# Binder mutations at the surface of a Pseudomonas DUF6957 protein

The binder covered a largely hydrophobic surface of a DUF6957 domain-containing protein from Pseudomonas. This surface ran from the target's N-terminal helix, across its C-terminal end, to a patch of aliphatic side chains bordered by polar ones.

Target sequence: MNLAGLVELLSGGERLPGCELAHSDAVALVGFYFPGRAYCLVADWTVVDIAVSPRQLKAVVRRGVTPTLVNALCVIHDSKGRFPRGHWVRTSLGVSFTHDCLFETKNTVYVLMGPGRRVRTDLDVAQSLY

The starting design was a 71-residue minibinder that met the target mainly through two helices and its first and third strands.

Starting sequence: QRIASEQEVEVTDEQLALLLRFLEMRGFRAKVIYVRPGDGDRKIFRIIVYEDPEDGRRKRSDDRFVFALFQ

Co-folded model of the target and the binder:
Amino acid sequence: MNLAGLVELLSGGERLPGCELAHSDAVALVGFYFPGRAYCLVADWTVVDIAVSPRQLKAVVRRGVTPTLVNALCVIHDSKGRFPRGHWVRTSLGVSFTHDCLFETKNTVYVLMGPGRRVRTDLDVAQSLY
Amino acid sequence: QRIASEQEVEVTDEQLALLLRFLEMRGFRAKVIYVRPGDGDRKIFRIIVYEDPEDGRRKRSDDRFVFALFQ
């Protein structure tokens, strides 16, 4: 377990504004761009970019994903009731990240509400989230 | 109880509090065994993390499959 890396993941990186809309408008936004998709509004989020080799990058791209995930400390609302309000969530690898707040995984579009962070970290640090 | 790791980190008190809270949320037990001065407002903490995450993990994705791609 890389404790220095975890500290950087928990407290470092670039600050981002996220979605500044009211919750009802954020739901309308995700419904417009991802109609029919399960979605989850989250707060206190961190976008985690995983430092990977070119070979590793090719492997994830072949699977239709990117070496990026989100760790969020507070679920606001899950459209399918899978994640209770106030709980934390760790996503699978992202498919896309659009509109500065819509983080798509294969199963769910996460709407990143309010201020958050983006951090680049090594694989061993990212695995410590799980 | 087995030691999972023993490390020194140079961090602020606030960063240490974030780290210890995160480890607790993950079900790990951690102890600071000593502290000494670092640069500026940072201190060097020696931390033991124990292997026994008996509370398990809550609200996780299927992480085994995901990280296999990085092998």

All structures and binding effects described here were computed rather than measured. Each mutant was made from, and compared with, the best design up to that point, called the reference.

## The second helix and the target's aliphatic patch

In the presence of L19A+F67V+F70V, predicted binding appeared greatly diminished, and the starting design remained the reference. Binder Leu19 had rested against target Leu3, Leu6 and Val7, whereas alanine only grazed that helix. Binder Phe67 had covered the target's C-terminal end, and Phe70 the patch that includes target Ile50, Val52, Val60, Leu93 and Leu123. Neither valine held a lasting contact, and the binder shifted. Shrinking all three side chains probably removed too much buried surface.

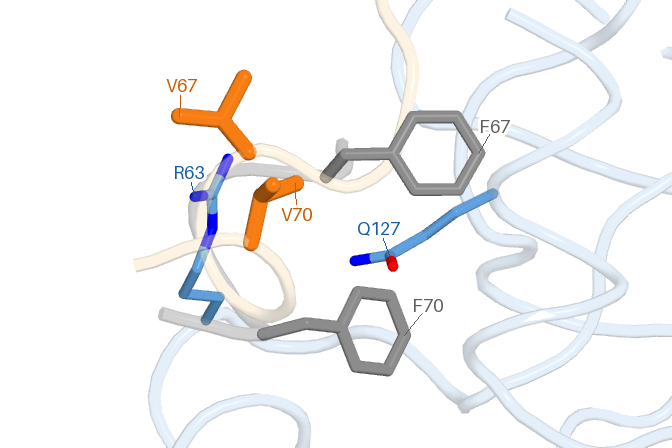
F70V and F67V near target Arg63 and Gln127, with the old binder laid onto the new pose; close-ups show old side chains in gray, new ones in orange and target residues in blue. Throughout, dashed lines are the polar contacts of just the one model drawn; only those that persist from model to model count as bonds in the text.

The binder bearing K59F+D63L+F67L, all in the second helix, was predicted to underperform the reference by a wide margin and was dropped. Binder Lys59 had brushed target Arg90, while Asp63 and Phe67 had both touched target Tyr130. The mutant could not be placed reliably on the target, so its contacts offered no explanation.

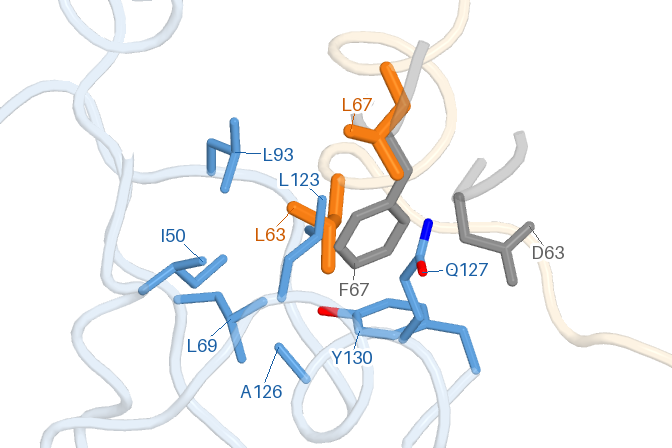
F67L and D63L, laid onto the earlier pose, near target Leu123, Gln127 and Tyr130.

The computed effect of I47F+S61H+L69Y on binding was strongly negative, and the reference stood. Binder residue 47, in the third strand, still touched target Leu3, and residue 61 still lacked a stable contact. Tyrosine at binder position 69 left target Val60 for Val65 and Leu93, and the neighboring Phe70 lost its backbone hydrogen bond to target Gln56. The larger ring may have unsettled the end of the helix.

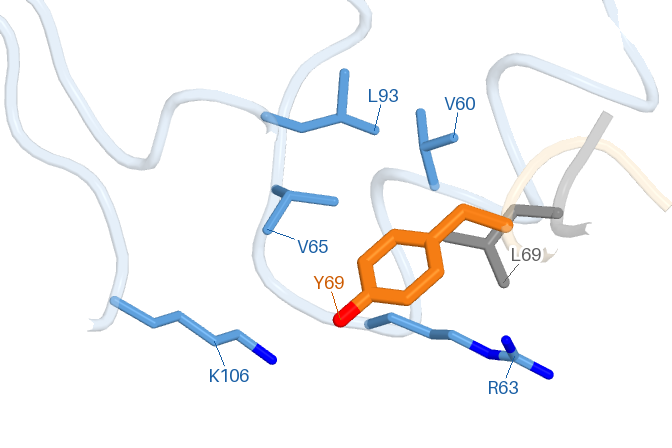
L69Y among target Val60, Arg63, Val65 and Leu93.

In comparison to the reference, the binder carrying Q7A+D63L+F70I showed essentially no change in predicted affinity and was not adopted. Binder Ala7 gave up glutamine's hydrogen bonds to the target's N-terminal backbone, although binder Ser5 gained one there. Binder Leu63 added a contact with target Gln127. Ile70 covered less than phenylalanine had, but retained target Gln56, Leu93 and Leu123. Gains and losses may have balanced.

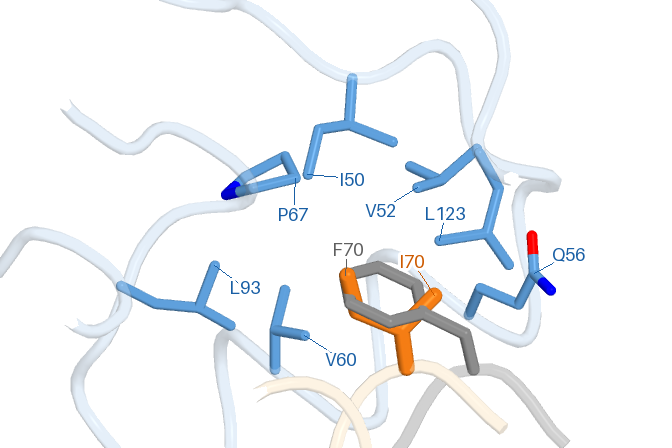
F70I with target Ile50, Val52, Gln56, Leu93 and Leu123.

The M25N+I47V+D63R mutant was expected to bind the target more tightly than the reference, and it became the new reference. Binder Asn25 and Val47 kept their predecessors' partners, target Trp88 and Leu3 respectively. Binder Arg63 retained aspartate's contact with target Tyr130 and added a hydrogen bond to the backbone of target Gln127, while binder Asp62 gained a salt bridge to target Arg90. A long hydrogen-bond donor plausibly suited the exposed carbonyls at the end of a target helix, though D63R was not tested alone.

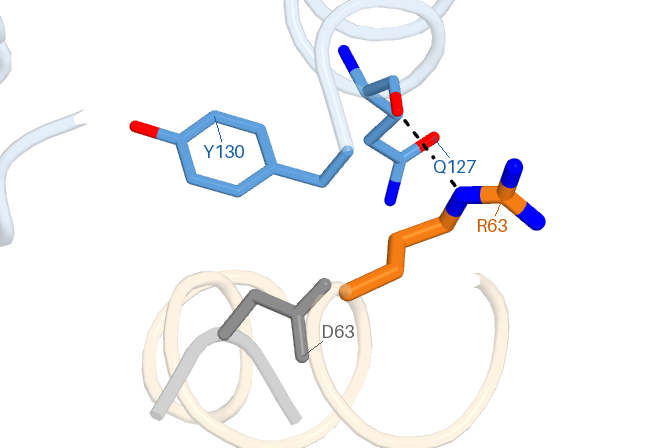
D63R beside target Gln127 and Tyr130.

## The first strand, the first helix and the target's termini

When the binder took on F28Y+R42K+S61A, its predicted engagement with the target was enhanced, and all three mutations were carried forward. Tyr28, in a binder loop, lay against target Met1 as phenylalanine had, and positions 42 and 61 had no stable contact before or after. Binder Val9 and Leu19 gained packing on the target's N-terminal helix, while the salt bridge to target Arg90 disappeared. Contacts at the mutated positions did not explain the gain.

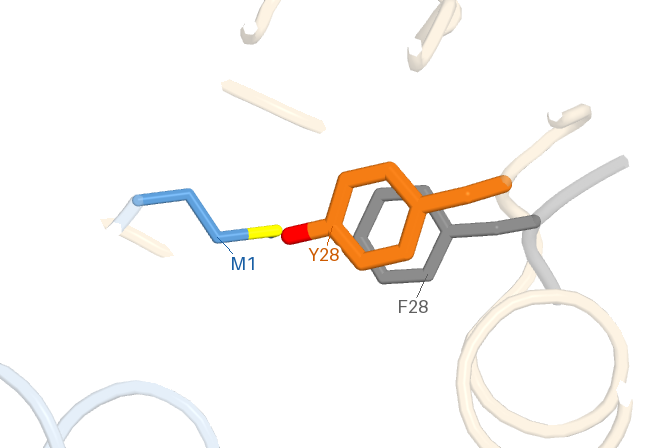
F28Y beside target Met1.

In the presence of Q7M+V11I+L23Y, modelled binding appeared sharply diminished, and the mutations were discarded. Binder Gln7 had hydrogen-bonded to the backbone of target Met1 and Leu3, while binder Val11 and Leu23 had touched target Val7 and Met1 respectively. No dependable arrangement of the complex emerged. Since losing the Gln7 bonds had been tolerated in the alanine mutant, added bulk was a possible cause.

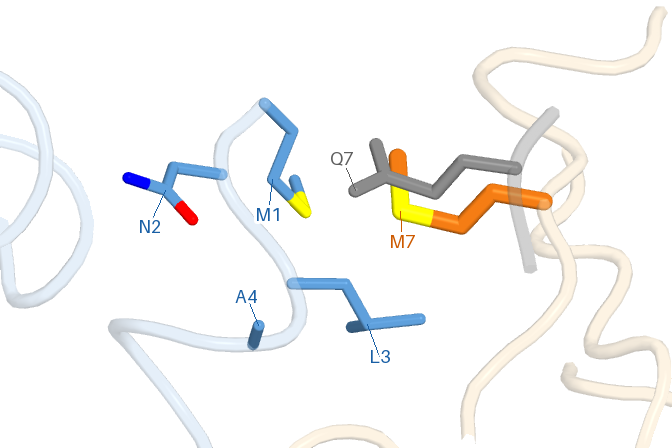
Q7M with target Met1, Asn2, Leu3 and Ala4.

The binder bearing Q7T+V9M+F22W fell far short of the reference in predicted binding and was set aside. Binder Thr7 lacked glutamine's hydrogen bonds, and Met9 touched target Val7 in place of Ala4. In the first helix, Trp22 kept target Leu6 and Leu10 but exchanged Leu129 for Ser128, and binder Leu23 lost target Met1. The indole may have fitted poorly where phenylalanine had bridged leucines from both ends of the target.

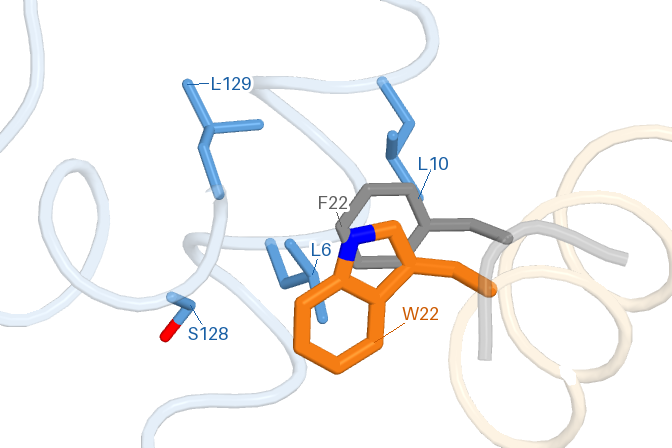
F22W among target Leu6, Leu10, Ser128 and Leu129.

The predicted effect of L19D+F22N+L23Y on binding was strongly negative, leaving the reference unchanged. The original residues had formed a nonpolar face of the first helix, covering target Met1, Leu3, Leu6, Val7, Leu10 and Leu129. The mutant's position on the target was uncertain, but burying a carboxylate and an amide against that surface would probably cost hydration without supplying polar partners.

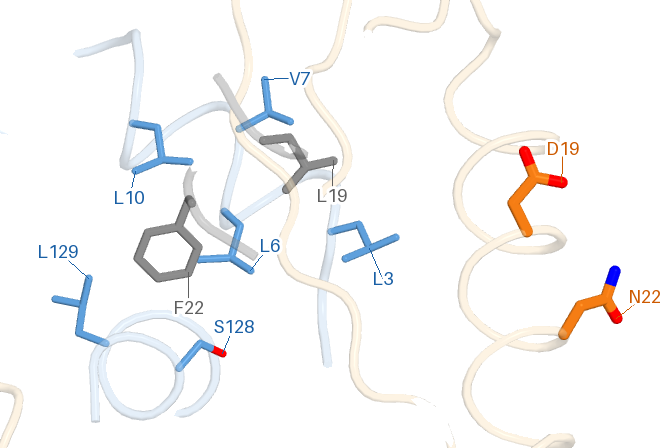
F22N and L19D, laid onto the earlier pose, near target Leu3, Leu6, Val7, Leu10 and Leu129.

In comparison to the reference, the binder carrying F22Y+R26Y+F67D showed a loss of computed affinity and was not kept. Binder Tyr22 hydrogen-bonded to the backbone of target Leu129 but left Leu6. Binder Tyr26 leaned on target Trp88, giving up arginine's bond to the backbone of target Tyr130. Binder Asp67 traded phenylalanine's packing for a hydrogen bond to target Gln127. The new interactions apparently did not repay those lost, which included the bond from binder Phe70 to target Gln56.

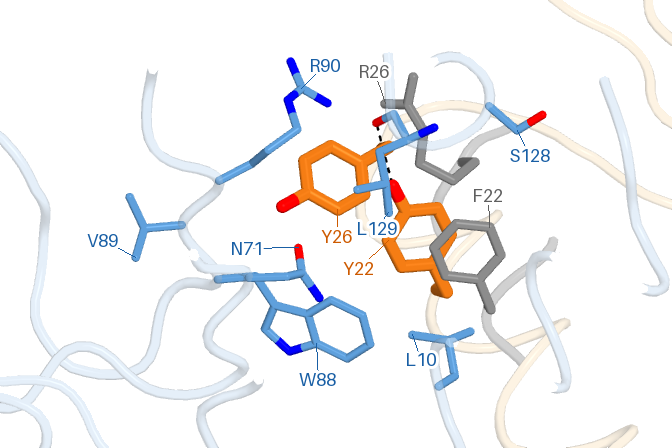
F22Y and R26Y with target Leu10, Trp88, Arg90 and Leu129.

Compared with the reference, the Q7E+V9L+F67S mutant was expected to bind more tightly, and it took over as the reference. Binder Glu7 hydrogen-bonded to the backbone of target Leu3 and Ala4, where glutamine had engaged Met1 and Leu3. A carboxylate suits the free amide groups at the start of a helix, which may have contributed. Binder Leu9 kept valine's partners, and Ser67 exchanged aromatic packing for a hydrogen bond to target Gln127, so the ring was dispensable in this combination. Binder Arg26 also moved away from the like-charged target Arg90 and bonded to target Asn71.

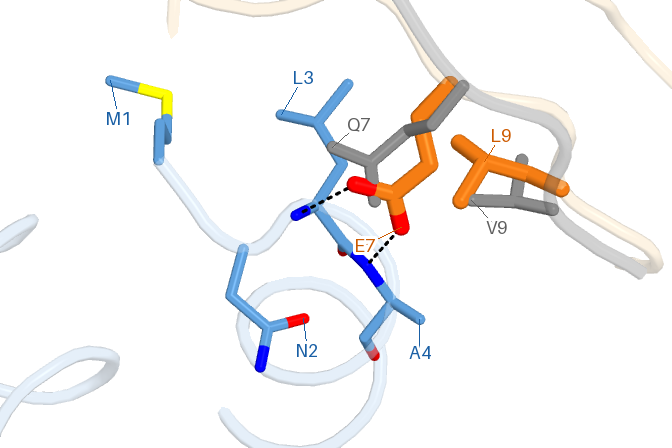
Q7E and V9L alongside target Met1, Asn2, Leu3 and Ala4.

## The hydrophobic faces of both helices

When the binder took on A4S+N25E+F70Y, its predicted engagement was severely impaired, and the reference was retained. Binder residue 4 still only skimmed target Met1, and residue 25 lost a marginal contact with target Trp88. Binder Tyr70 left most of the aliphatic patch, keeping target Leu123 and hydrogen-bonding to Gln127, and the binder moved. The patch probably accommodated a hydroxyl group poorly.

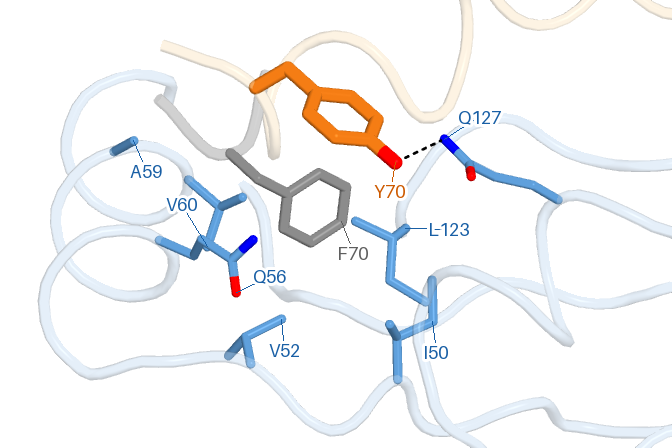
F70Y with target Ile50, Val52, Val60, Leu123 and Gln127.

In the presence of F22L+L23F+V49L, computed binding appeared much diminished, and the mutant was dropped. Binder Leu22 held target Leu6 and Leu10 but no longer reached Leu129. Binder Phe23 spread from target Met1 onto Leu3 and Leu6, while Leu49 hardly met valine's former partner, target Leu3. Binder Glu7 lost its bond to target Ala4. Side-chain shape thus seemed to matter beyond hydrophobicity alone.

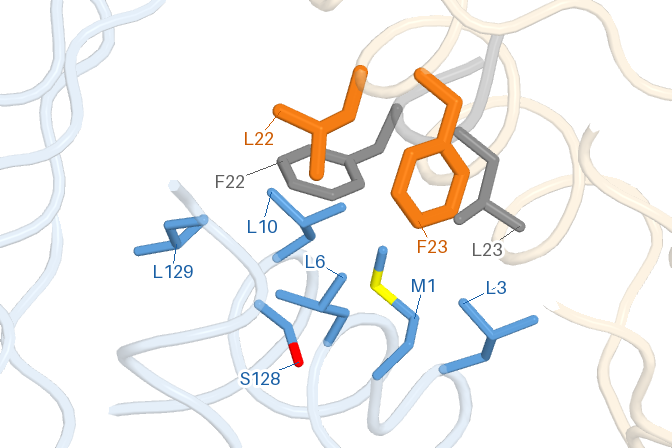
F22L and L23F with target Met1, Leu3, Leu6, Leu10 and Leu129.

The binder bearing R26V+V66F+L69I underperformed the reference in predicted binding and was not adopted. Binder Phe66 extended from target Tyr130 to a broad area including Leu93 and Leu123. However, binder Val26 lost arginine's contacts with target Asn71 and Trp88, and binder residues 69 and 71 lost their backbone hydrogen bonds to target Arg63. These losses may have outweighed the added packing.

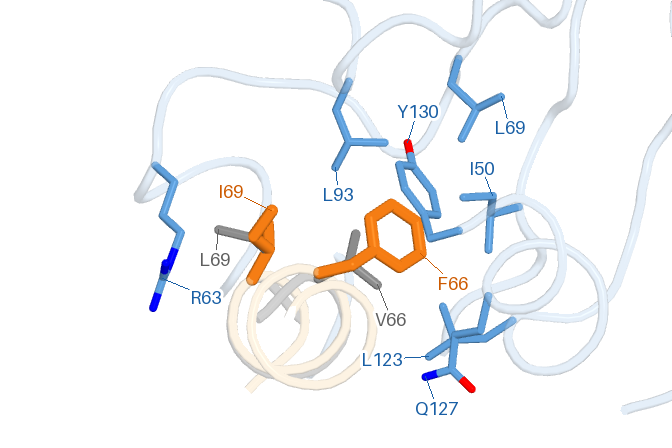
V66F and L69I near target Arg63, Leu93, Leu123 and Tyr130.

## The edges of the interface

The modelled effect of E7R+L9F+Q71V on binding was strongly negative, and the reference stood. Binder Glu7 and Leu9 had engaged target Leu3 and Ala4, and the backbone of binder Gln71 had bonded to target Arg63. No reliable binding mode was found. Arginine's side chain cannot accept hydrogen bonds from backbone amides as glutamate does, which may have been part of the cause.

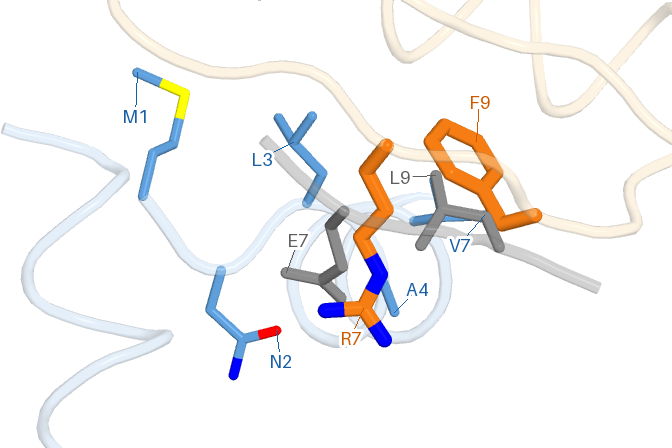
E7R and L9F near target Met1, Leu3, Ala4 and Val7.

In comparison to the reference, the binder carrying L9I+Y28F+L69V showed a large loss of predicted affinity and was discarded. Binder Ile9 and Phe28 kept the earlier contacts at the target's N-terminus. Binder Val69 touched target Ser92 instead of Arg63 and Leu93, and the backbone bonds from binder residues 69 and 71 to target Arg63 were again lost. Leucine's shape may have helped seat this end of the binder.

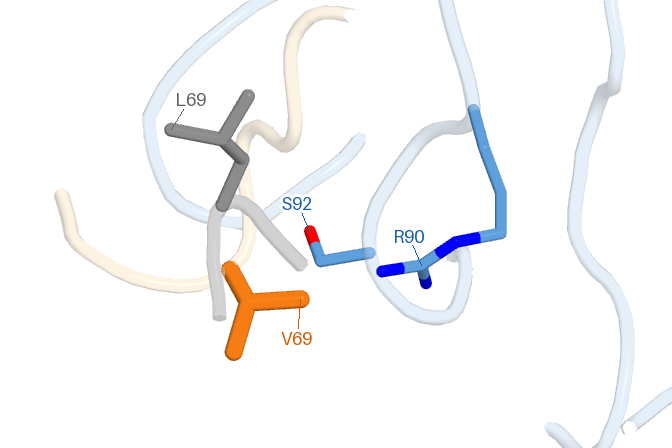
L69V near target Arg90 and Ser92, with the old binder laid onto the new pose.

The A4V+E7D+Y28H mutant was expected to bind far more weakly than the reference and was set aside. Binder His28 still touched target Met1, while Val4 lost alanine's faint contact there. Binder Asp7 kept glutamate's charge but not its hydrogen bonds, perhaps because it was too short. The binder shifted, and its Arg63 parted from target Gln127.

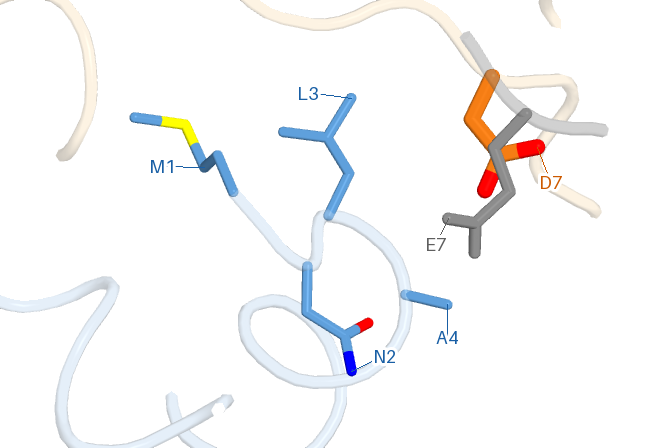
E7D with target Met1, Asn2, Leu3 and Ala4.

When the binder took on E7R+L9N+F22Y, its predicted engagement was greatly impaired, and the reference was retained. Binder Arg7 merely brushed target Met1, forfeiting glutamate's hydrogen bonds, and Asn9 kept target Leu3 but lost Ala4. Binder Tyr22 preserved phenylalanine's packing and bonded to the backbone of target Leu129, while binder Arg26 left target Asn71 and approached Arg90. A looser hold on the target's N-terminal helix was a plausible contributor.

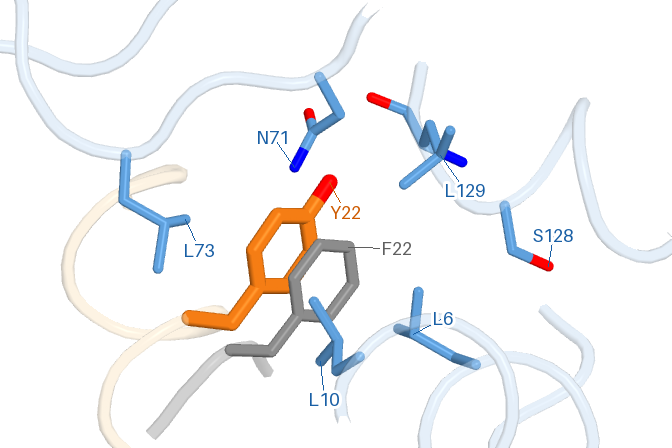
F22Y among target Leu6, Leu10, Asn71 and Leu129.

## The whole interface

The best design carried Q7E+V9L+M25N+F28Y+R42K+I47V+S61A+D63R+F67S. It was predicted to bind far better than the starting design, and its interface was modelled with confidence.

Final sequence: QRIASEEELEVTDEQLALLLRFLENRGYRAKVIYVRPGDGDKKIFRVIVYEDPEDGRRKRADRRFVSALFQ

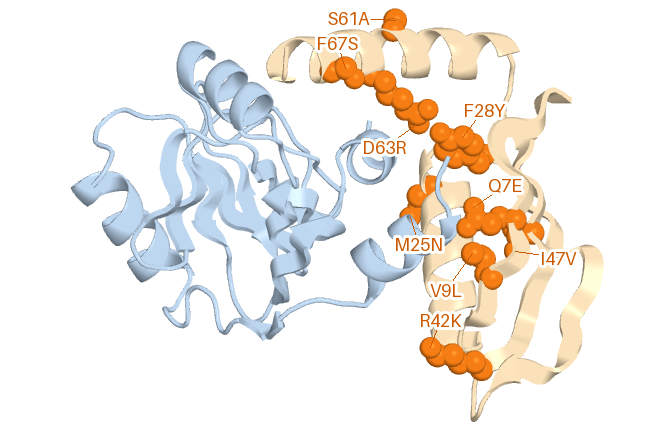
The final complex, with the target in pale blue, the binder in pale orange and side chains that differ from the start as orange spheres.

Because mutations came in groups, preferences at single positions remained inferences. The predictions favored a closely fitted nonpolar face on the target's N-terminal segment, supplied by binder Leu9, Val11, Leu19, Leu23, Val47 and Val49, with Tyr28 against target Met1. They also favored binder Phe22 bridging target Leu6, Leu10 and Leu129, and binder Leu69 and Phe70 at the aliphatic patch, although isoleucine at position 70 was tolerated in one combination.

Around this core, the predictions favored polar groups that reached specific partners: binder Glu7 at the start of the target's N-terminal helix, binder Arg26 at target Asn71, binder Arg63 and Ser67 at target Gln127, and the binder's C-terminal backbone at target Arg63. They disfavored combinations containing arginine, aspartate, methionine or threonine at binder position 7, valine or tyrosine at position 70, or any tested replacement of binder Leu19, Phe22, Leu23, Arg26 or Leu69, even a conservative one.